Q: A helix in the target, a YlxR family protein from an Actinomycetota bacterium, presents a glutamate to both acidic and basic residues of a nanobody.
The target sequence is: MLKKEPIRTCVGCRQKKPKTKLVRIVKEHKEVIIDDTGKKSGRGAYICLNEKCIEQALRSDSLSRALKCTFDEKTLAAELLKKAGHKNDQTSQGNG
The starting nanobody is: EVQLVESGGGLVQAGGSLRLSCVASGITVSGKILAWYRQPPGNERDWVATILFGASAYADSVKGRFTVSRDNAKNTLYLQMNSLEPEDTATYYCWDFDRNIWGQGTLVTVSS

Predicted starting complex, target first:
């Protein structure tokens, strides 16, 4: 059996990428949150963690349509920006 | 080509304020994910704040005291630091997320 990663479409750039290269966002209860485990129940959407894709996902209705809900864009943006800030772990040797 | 140059660091007493600047070249600051980090002496580099458009996020330790902003006309990112504490002593770095480019840092020392 082939061991291939599932492919998902980024709602920002609309490109297909391995799921591990994308950030999963889910509606859980009344909140839209980042799903770091990939295991949370609920409707999910995927985006690349970069400037263009985050901008597109937040400034258009693409994420709202994928999740079938409205959400506080500032709160989700803050969560995404926090995740972006933590991607550069202090143990890094300044990977270029 | 892309360079980030921090300035504005110095010695300040606890309770004081300081504004750091990060002048960008080779990119425009508008529309970019840009961040401030700090490295306390002998410690790991810690995230401080990130900005994208009108949205910003802050580490819990600085929330309410620090404000990140930008001036597109001057192509500059700012960090306004108020109510400074000795624990804020660190070298502060400006960082471009997508390009993984760091400035050289500016030292802030907060004395009691």
């Amino acid at each position: 059996m082939l061991k291939k990663e599932p492919i998902r479409t980024c709602v920002g750039c609309r490109q297909k990428k391995p799921k591990t290269k994308l950030v999963r966002i889910v509606k859980e209860h009344k909140e839209v949150i980042i799903d770091d485990t990939g295991k949370k129940s609920g409707r999910g959407a995927y985006i690349c963690l970069n400037e263009k894709c985050i901008e597109q996902a937040l400034r258009s209705d693409s994420l709202s349509r994928a999740l079938k809900c409205t959400f506080d864009e500032k709160t989700l943006a803050a969560e995404l920006l926090k995740k972006a800030g933590h991607k550069n772990d202090q143990t890094s040797q300044g990977n270029g | 080509e892309v360079q980030l140059v921090e300035s504005g660091g110095g010695l300040v007493q606890a309770g004081g304020s300081l504004r750091l600047s990060c002048v960008a070249s080779g990119i425009t600051v508008s529309g970019k994910i840009l961040a401030w980090y700090r490295q306390p002496p002998g410690n790991e580099r810690d995230w401080v704040a990130t900005i994208l458009f009108g949205a910003s996020a802050y580490a819990d330790s600085v929330k309410g005291r620090f404000t990140v902003s930008r001036d597109n006309a001057k192509n500059t990112l700012y960090l306004q630091m108020n109510s400074l504490e000795p624990e804020d002593t660190a070298t502060y770095y400006c960082w471009d997320f997508d390009r993984n480019i760091w400035g050289q840092g500016t030292l802030v020392t907060v004395s009691s």
How do the two meet?

A: That glutamate is Glu51, numbering sequentially along each chain rather than by an antibody scheme. The binder's CDR1 and CDR3 surround it, CDR2 lies against target Ile54 and Leu81, and the framework covers target Gly85 to Asn88. All structures and binding outcomes here are computed, not measured.

Q: Which binds more strongly, Lys32Arg + Leu52Val or the incumbent, our best design so far?

A: The incumbent is predicted to be far stronger. Its CDR1 Lys32 rests on target Glu51, and its CDR2 Leu52 on target Ile54 and Leu81. The variant has no reliable pose. The shorter valine may underfill that hydrophobic patch, but either edit could be responsible.

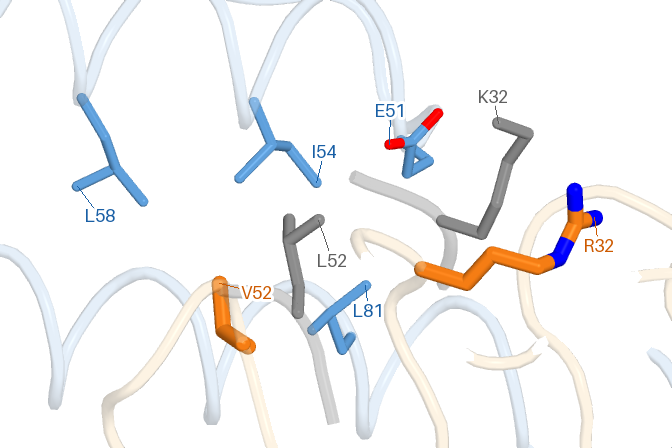
Leu52Val and Lys32Arg beside target Glu51, Ile54 and Leu81, with old side chains gray, new ones orange and target residues blue. These views use one predicted model apiece and draw its polar contacts as dashes; the text goes by what most predictions agree on, which may be fewer bonds.

Q: What consequence does Ala55Val + Phe97Tyr have?

A: Predicted binding becomes stronger, making this the incumbent. In CDR2, Ala55 only grazes target Ala77 and Leu81, whereas valine sits against both and Ala78. In CDR3, Tyr97 keeps the phenylalanine's contacts with target Leu49 and Ala84, reaches Lys87, and hydrogen-bonds to the Leu49 backbone. Both plausibly help, despite binder Asp98 losing its hydrogen bond to Glu51.

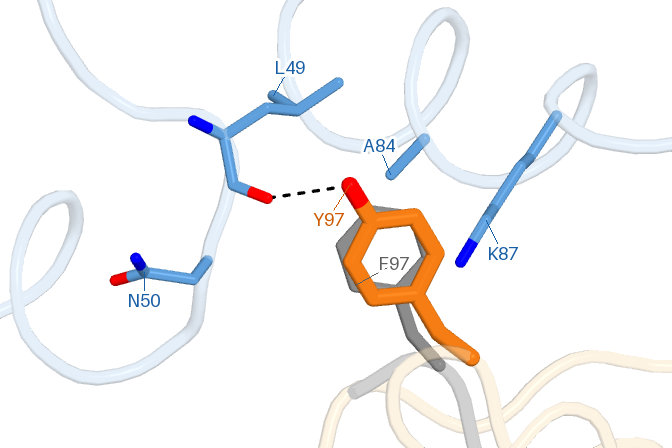
Phe97Tyr with target Leu49, Asn50, Ala84 and Lys87.

Q: Is Ile33Leu + Gly54Asn a downgrade?

A: No, it is essentially a lateral move in the predictions, and the incumbent stays. CDR1 Leu33 keeps the backbone hydrogen bond to target Glu51 but gives up isoleucine's contacts with Leu81 and Ala84. CDR2 Asn54 brushes target Lys74, where glycine has no steady partner. A new hydrogen bond from binder Tyr37 to target Asn88 may offset the losses.

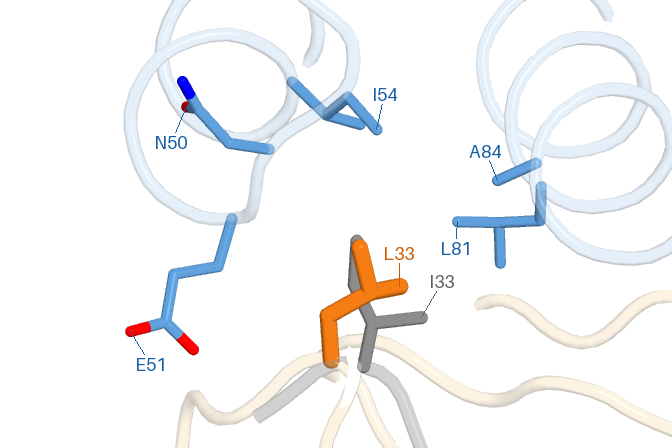
Ile33Leu among target Asn50, Glu51, Leu81 and Ala84.

Q: How does Ile51Leu + Asp98His fare?

A: It probably underperforms the incumbent. Binder position 51, in CDR2, hardly reaches target Leu81 with either side chain. CDR3 His98 removes a negative charge near target Glu51 while making little contact. That sounds helpful, so the contacts do not explain the decline.

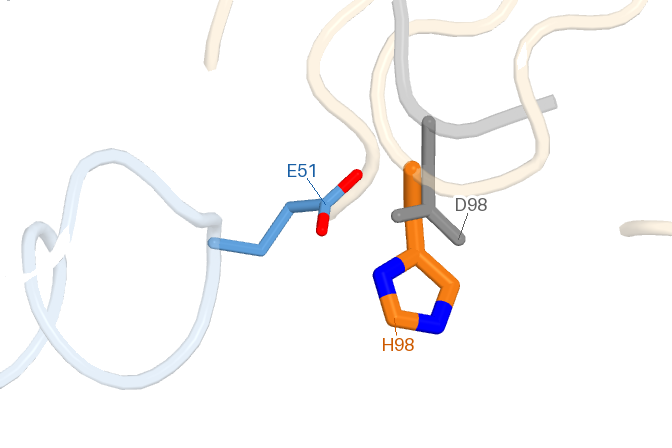
Asp98His near target Glu51.

Q: Where does Lys32Tyr + Leu52Glu rank?

A: The incumbent is expected to bind far more strongly. Its Lys32 only skims target Glu51, but Leu52 lies against Glu51, Ile54 and Leu81. The variant finds no dependable placement. A glutamate there would put charge on a hydrophobic patch beside another acid, a likely cost, though the tyrosine may contribute.

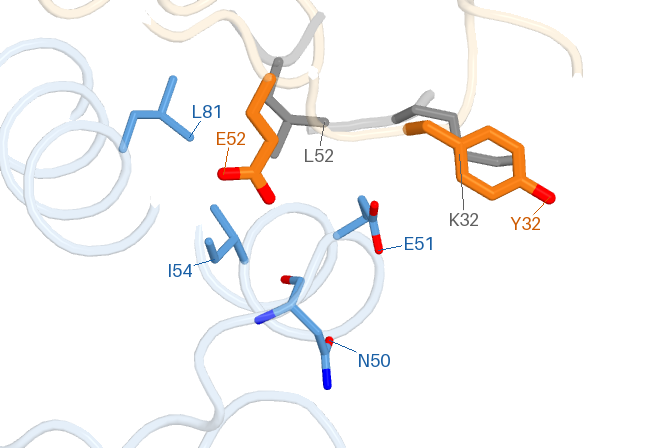
Leu52Glu and Lys32Tyr laid onto the earlier pose, near target Glu51, Ile54 and Leu81.

Q: What does Gly54Trp + Tyr97Glu do to binding?

A: Modelled binding becomes much weaker. Trp54 gains contact with target Lys74, but Glu97 loses the tyrosine's packing and hydrogen bond and brings its charge near target Glu51. Binder Ile33 also loses its backbone bond to Glu51. Trading a well-seated ring for repulsion seems the likelier cause.

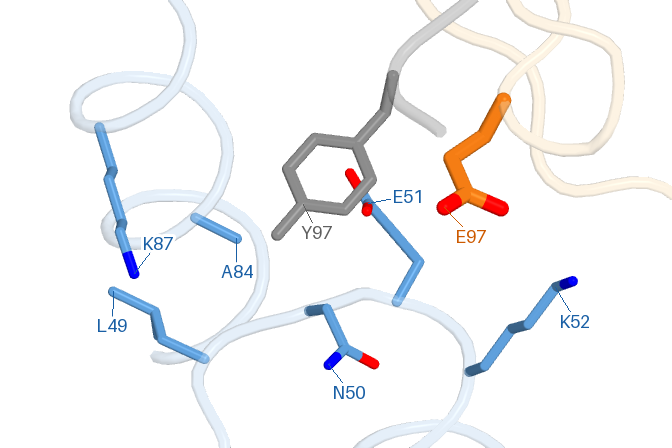
Tyr97Glu with target Leu49, Glu51, Ala84 and Lys87.

Q: Should Val55Arg + Tyr97Glu count as a downgrade?

A: Yes, a large predicted downgrade, with no trustworthy pose. Tyr97's ring is again removed, and a long, charged arginine replaces the valine lying on target Ala77, Ala78 and Leu81. Both edits plausibly spoil nonpolar contacts.

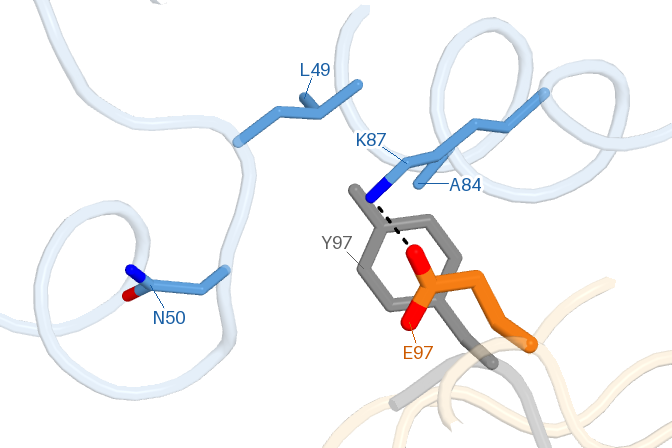
Tyr97Glu beside target Leu49, Asn50, Ala84 and Lys87.

Q: How does Phe53His + Ala57Tyr compare with the incumbent?

A: It probably underperforms by a wide margin. In CDR2, Phe53 leans on target Glu55, and little Ala57 sits against target Ala78, Leu81 and Lys82. The variant's placement is uncertain. Tyrosine may be too bulky so close to the helix, although the histidine's effect cannot be separated.

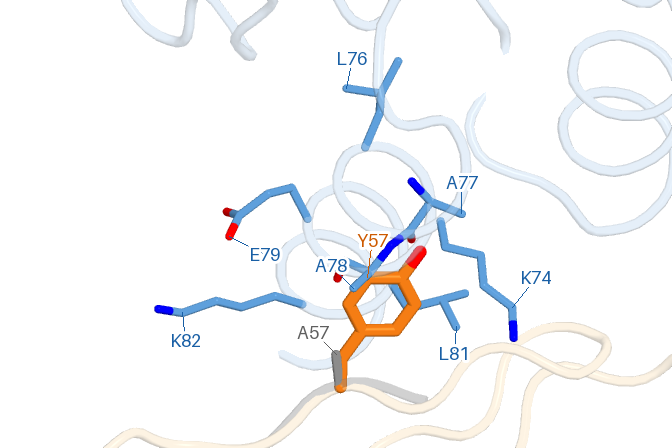
Ala57Tyr laid onto the earlier pose, against target Ala78, Leu81 and Lys82.

Q: Which is stronger, Ser56Phe + Trp95Ile or the incumbent?

A: Neither; they look equivalent in the predictions, so the incumbent remains. CDR2 position 56 stays marginal, grazing target Ala78, while CDR3 Ile95 loses tryptophan's contact with target Asn88. The pose shifts: binder Ile33 and Tyr37 lose their hydrogen bonds to target Glu51 and Gly85, but Tyr37 bonds to Asn88, and Ile33 and Leu52 reach target Glu55. These exchanges may cancel.

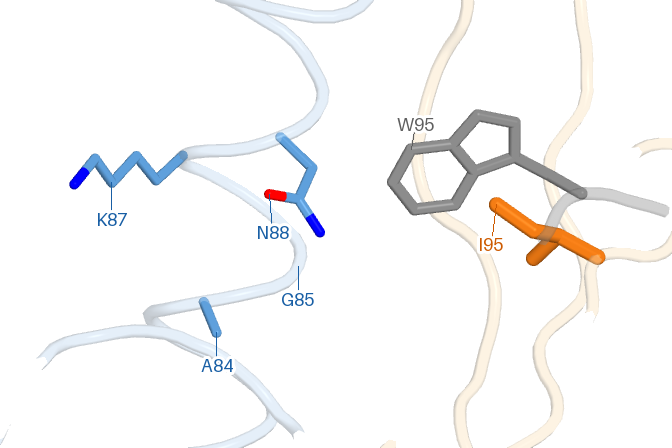
Trp95Ile near target Gly85, Lys87 and Asn88.

Q: What follows from Val55Ile + Ala57Trp?

A: Predicted binding becomes far weaker, and no clear pose emerges. Both edits enlarge residues that contact target Ala78 and Leu81. Isoleucine adds one carbon, whereas tryptophan adds a double ring, so crowding at 57 is the stronger suspect.

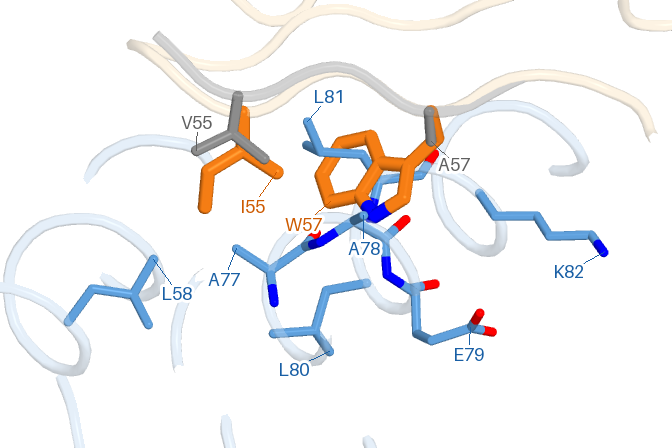
Val55Ile and Ala57Trp laid onto the earlier pose, along target Ala77, Ala78, Leu81 and Lys82.

Q: Is Phe53Leu + Asp98Ala a step down?

A: No, it is a predicted upgrade and becomes the incumbent. Leu53 keeps the contact with target Glu55, so a ring seems unnecessary there. Ala98 removes an acid near target Glu51, and binder Lys32 settles back onto that glutamate. Reduced repulsion may help, but the His98 variant also removes the charge and fares worse, so neither edit earns sole credit.

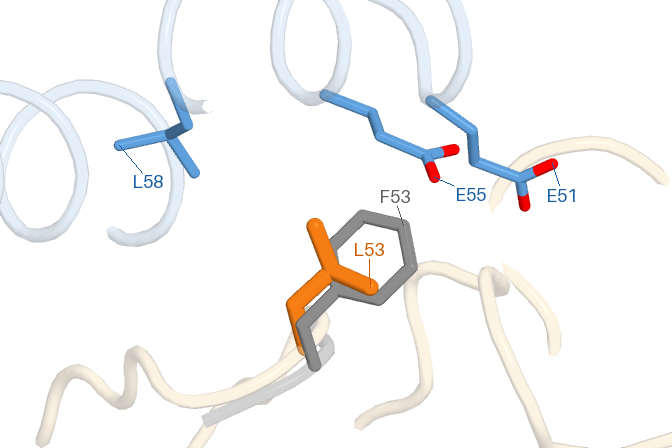
Phe53Leu with target Glu51, Glu55 and Leu58.

Q: How do you evaluate Lys32Tyr + Ile33Arg?

A: It probably underperforms the incumbent. Tyr32 loses lysine's contact with target Glu51. Arg33 forms a salt bridge with target Glu55 but abandons isoleucine's contacts with Asn50, Glu51 and Leu81, including the backbone hydrogen bond. The pose shifts, and binder Tyr37 loses its bonds to the target backbone. One new salt bridge apparently cannot repay all that.

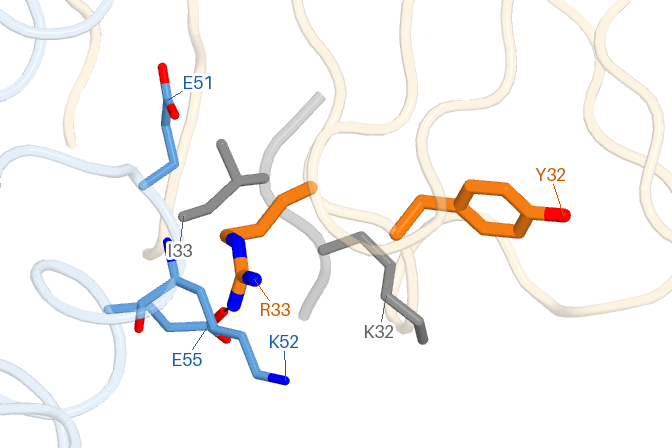
Ile33Arg and Lys32Tyr near target Glu51, Lys52 and Glu55, with the old binder laid onto the new pose.

Q: How does Leu53Pro + Arg99Tyr rank?

A: The incumbent is predicted to bind much more strongly. Its Leu53 rests on target Glu55, and its CDR3 Arg99 lightly touches target Glu51. The variant has no settled pose. Proline could distort CDR2, and tyrosine removes a positive charge near an acid; either might matter.

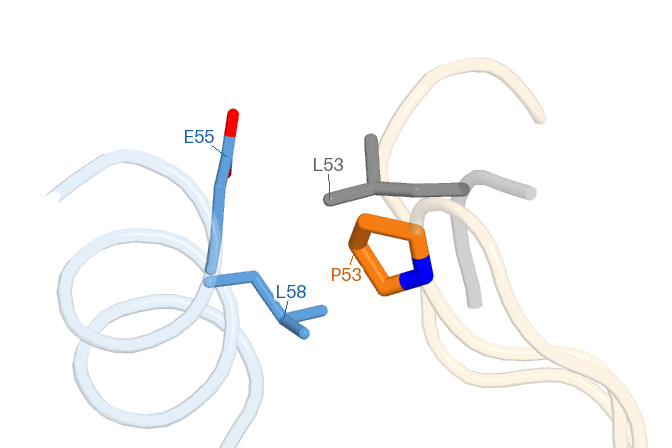
Leu53Pro laid onto the earlier pose, beside target Glu55 and Leu58.

Q: What effect does Ile33Leu + Thr50Val have?

A: Computed binding becomes far weaker. Leu33 keeps its hold on target Glu51 and Leu81 but loses Asn50, and CDR2 Val50 meets Leu81 as threonine does. Binder Ala57 slips off Leu81, and binder Lys63 nears the like-charged target Lys82. Since Leu33 is tolerated alongside Asn54, suspicion falls on losing threonine's hydroxyl, though these modest changes hardly explain so large a drop.

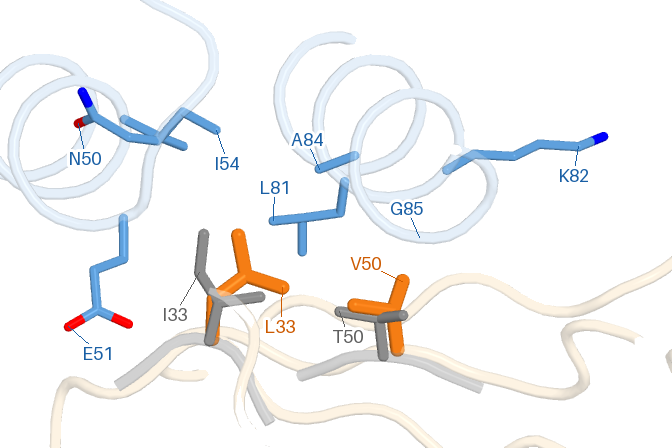
Ile33Leu and Thr50Val around target Asn50, Glu51, Leu81 and Lys82.

Q: Would Ala57Val + Tyr97Ile be a downgrade?

A: Yes, a large one in the predictions, without a reliable pose. Valine adds bulk against target Ala78, Leu81 and Lys82. Isoleucine lacks the ring that covers target Leu49 and Ala84 and the hydroxyl for bonding to the backbone. Both could hurt.

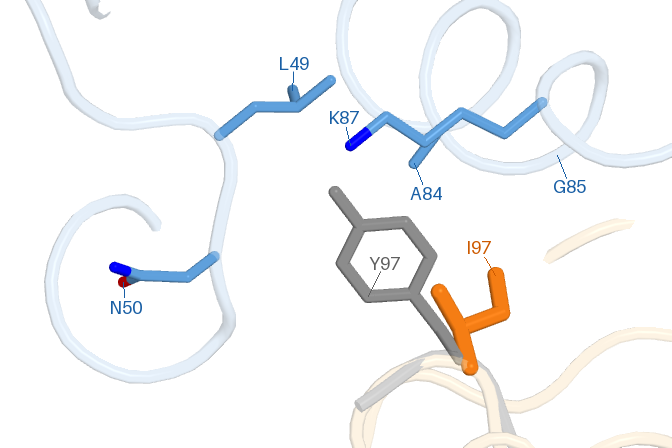
Tyr97Ile laid onto the earlier pose, near target Leu49, Ala84 and Lys87.

Q: How does Thr50Gln + Val55Ile perform?

A: It probably falls far short of the incumbent. Thr50 sits against target Leu81, and Val55 now contacts target Leu58, Ala77, Ala78 and Leu81. The variant cannot be placed with confidence. The longer glutamine may not fit, but this pair alone cannot clear the isoleucine.

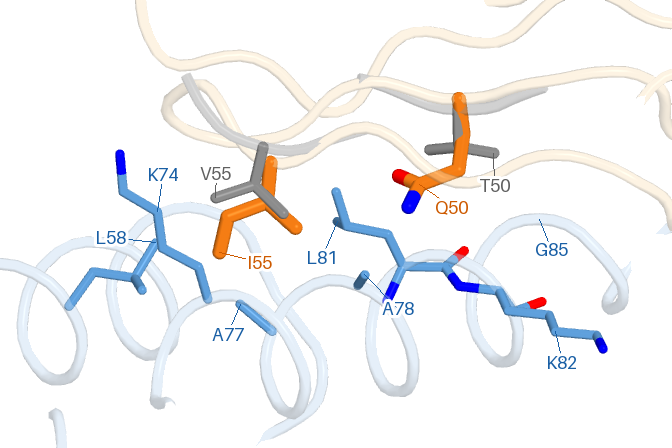
Val55Ile and Thr50Gln laid onto the earlier pose, with target Leu58, Ala77, Ala78 and Leu81.

Q: Which binds more strongly, Gly54Asp + Val55Ile or the incumbent?

A: The variant appears stronger in the predictions and takes over. Asp54 forms a salt bridge with target Lys74, where glycine offers no steady contact. Ile55 keeps all of valine's partners and adds Lys74. Their shares are unknown, but isoleucine evidently can fit, suggesting that its earlier setbacks owe more to Trp57 and Gln50.

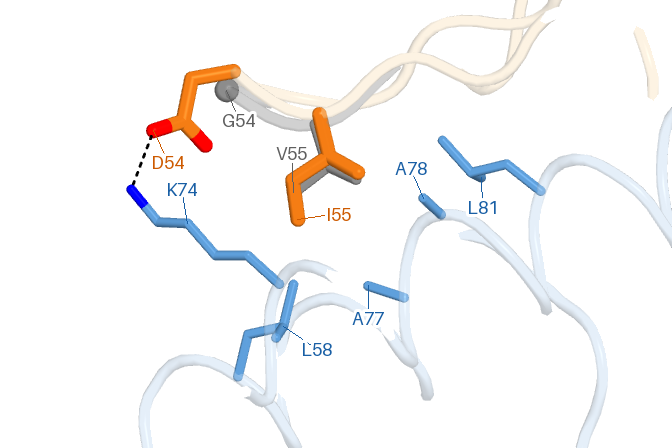
Val55Ile and Gly54Asp with target Leu58, Lys74, Ala77, Ala78 and Leu81.

Q: Which design is best overall?

A: That last variant, which carries Phe53Leu + Gly54Asp + Ala55Ile + Phe97Tyr + Asp98Ala relative to the start. It is predicted to bind far better than the starting nanobody, with a confidently modelled interface.
Its sequence is: EVQLVESGGGLVQAGGSLRLSCVASGITVSGKILAWYRQPPGNERDWVATILLDISAYADSVKGRFTVSRDNAKNTLYLQMNSLEPEDTATYYCWDYARNIWGQGTLVTVSS

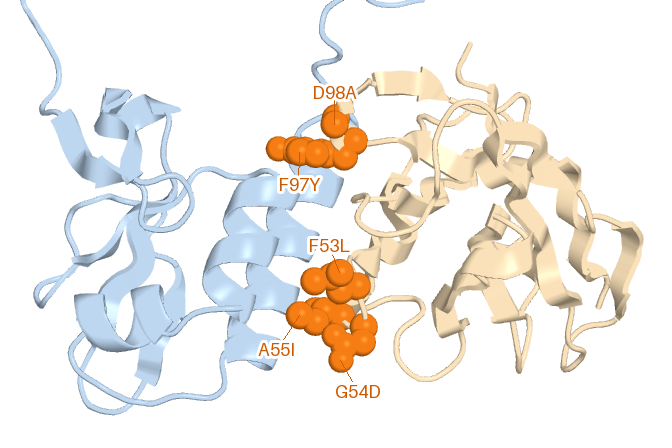
The whole final complex, target pale blue and binder pale orange, with side chains that differ from the start as orange spheres.

Q: What does this target want from a binder?

A: The predictions favor nonpolar cover around target Leu81, supplied by binder Ile33, Leu52 and a branched side chain at 55, with small Thr50 and Ala57 close against the helix. They favor tyrosine at 97, lying on target Leu49 and Ala84 and bonding to the backbone. Framework Tyr37 and Trp47, unchanged throughout, hold the region around target Gly85.

At the edges, the favored design pairs charges: binder Asp54 with target Lys74, and binder Lys32 and Arg99 with target Glu51, with neutral alanine at 98. Leucine suffices at 53.

The predictions argue against enlarging 57, replacing Thr50 or Leu52, removing the ring at 97, and putting charge into nonpolar contacts or new acids near target Glu51. Because every edit comes paired with another, these preferences are inferences, best supported where several variants agree.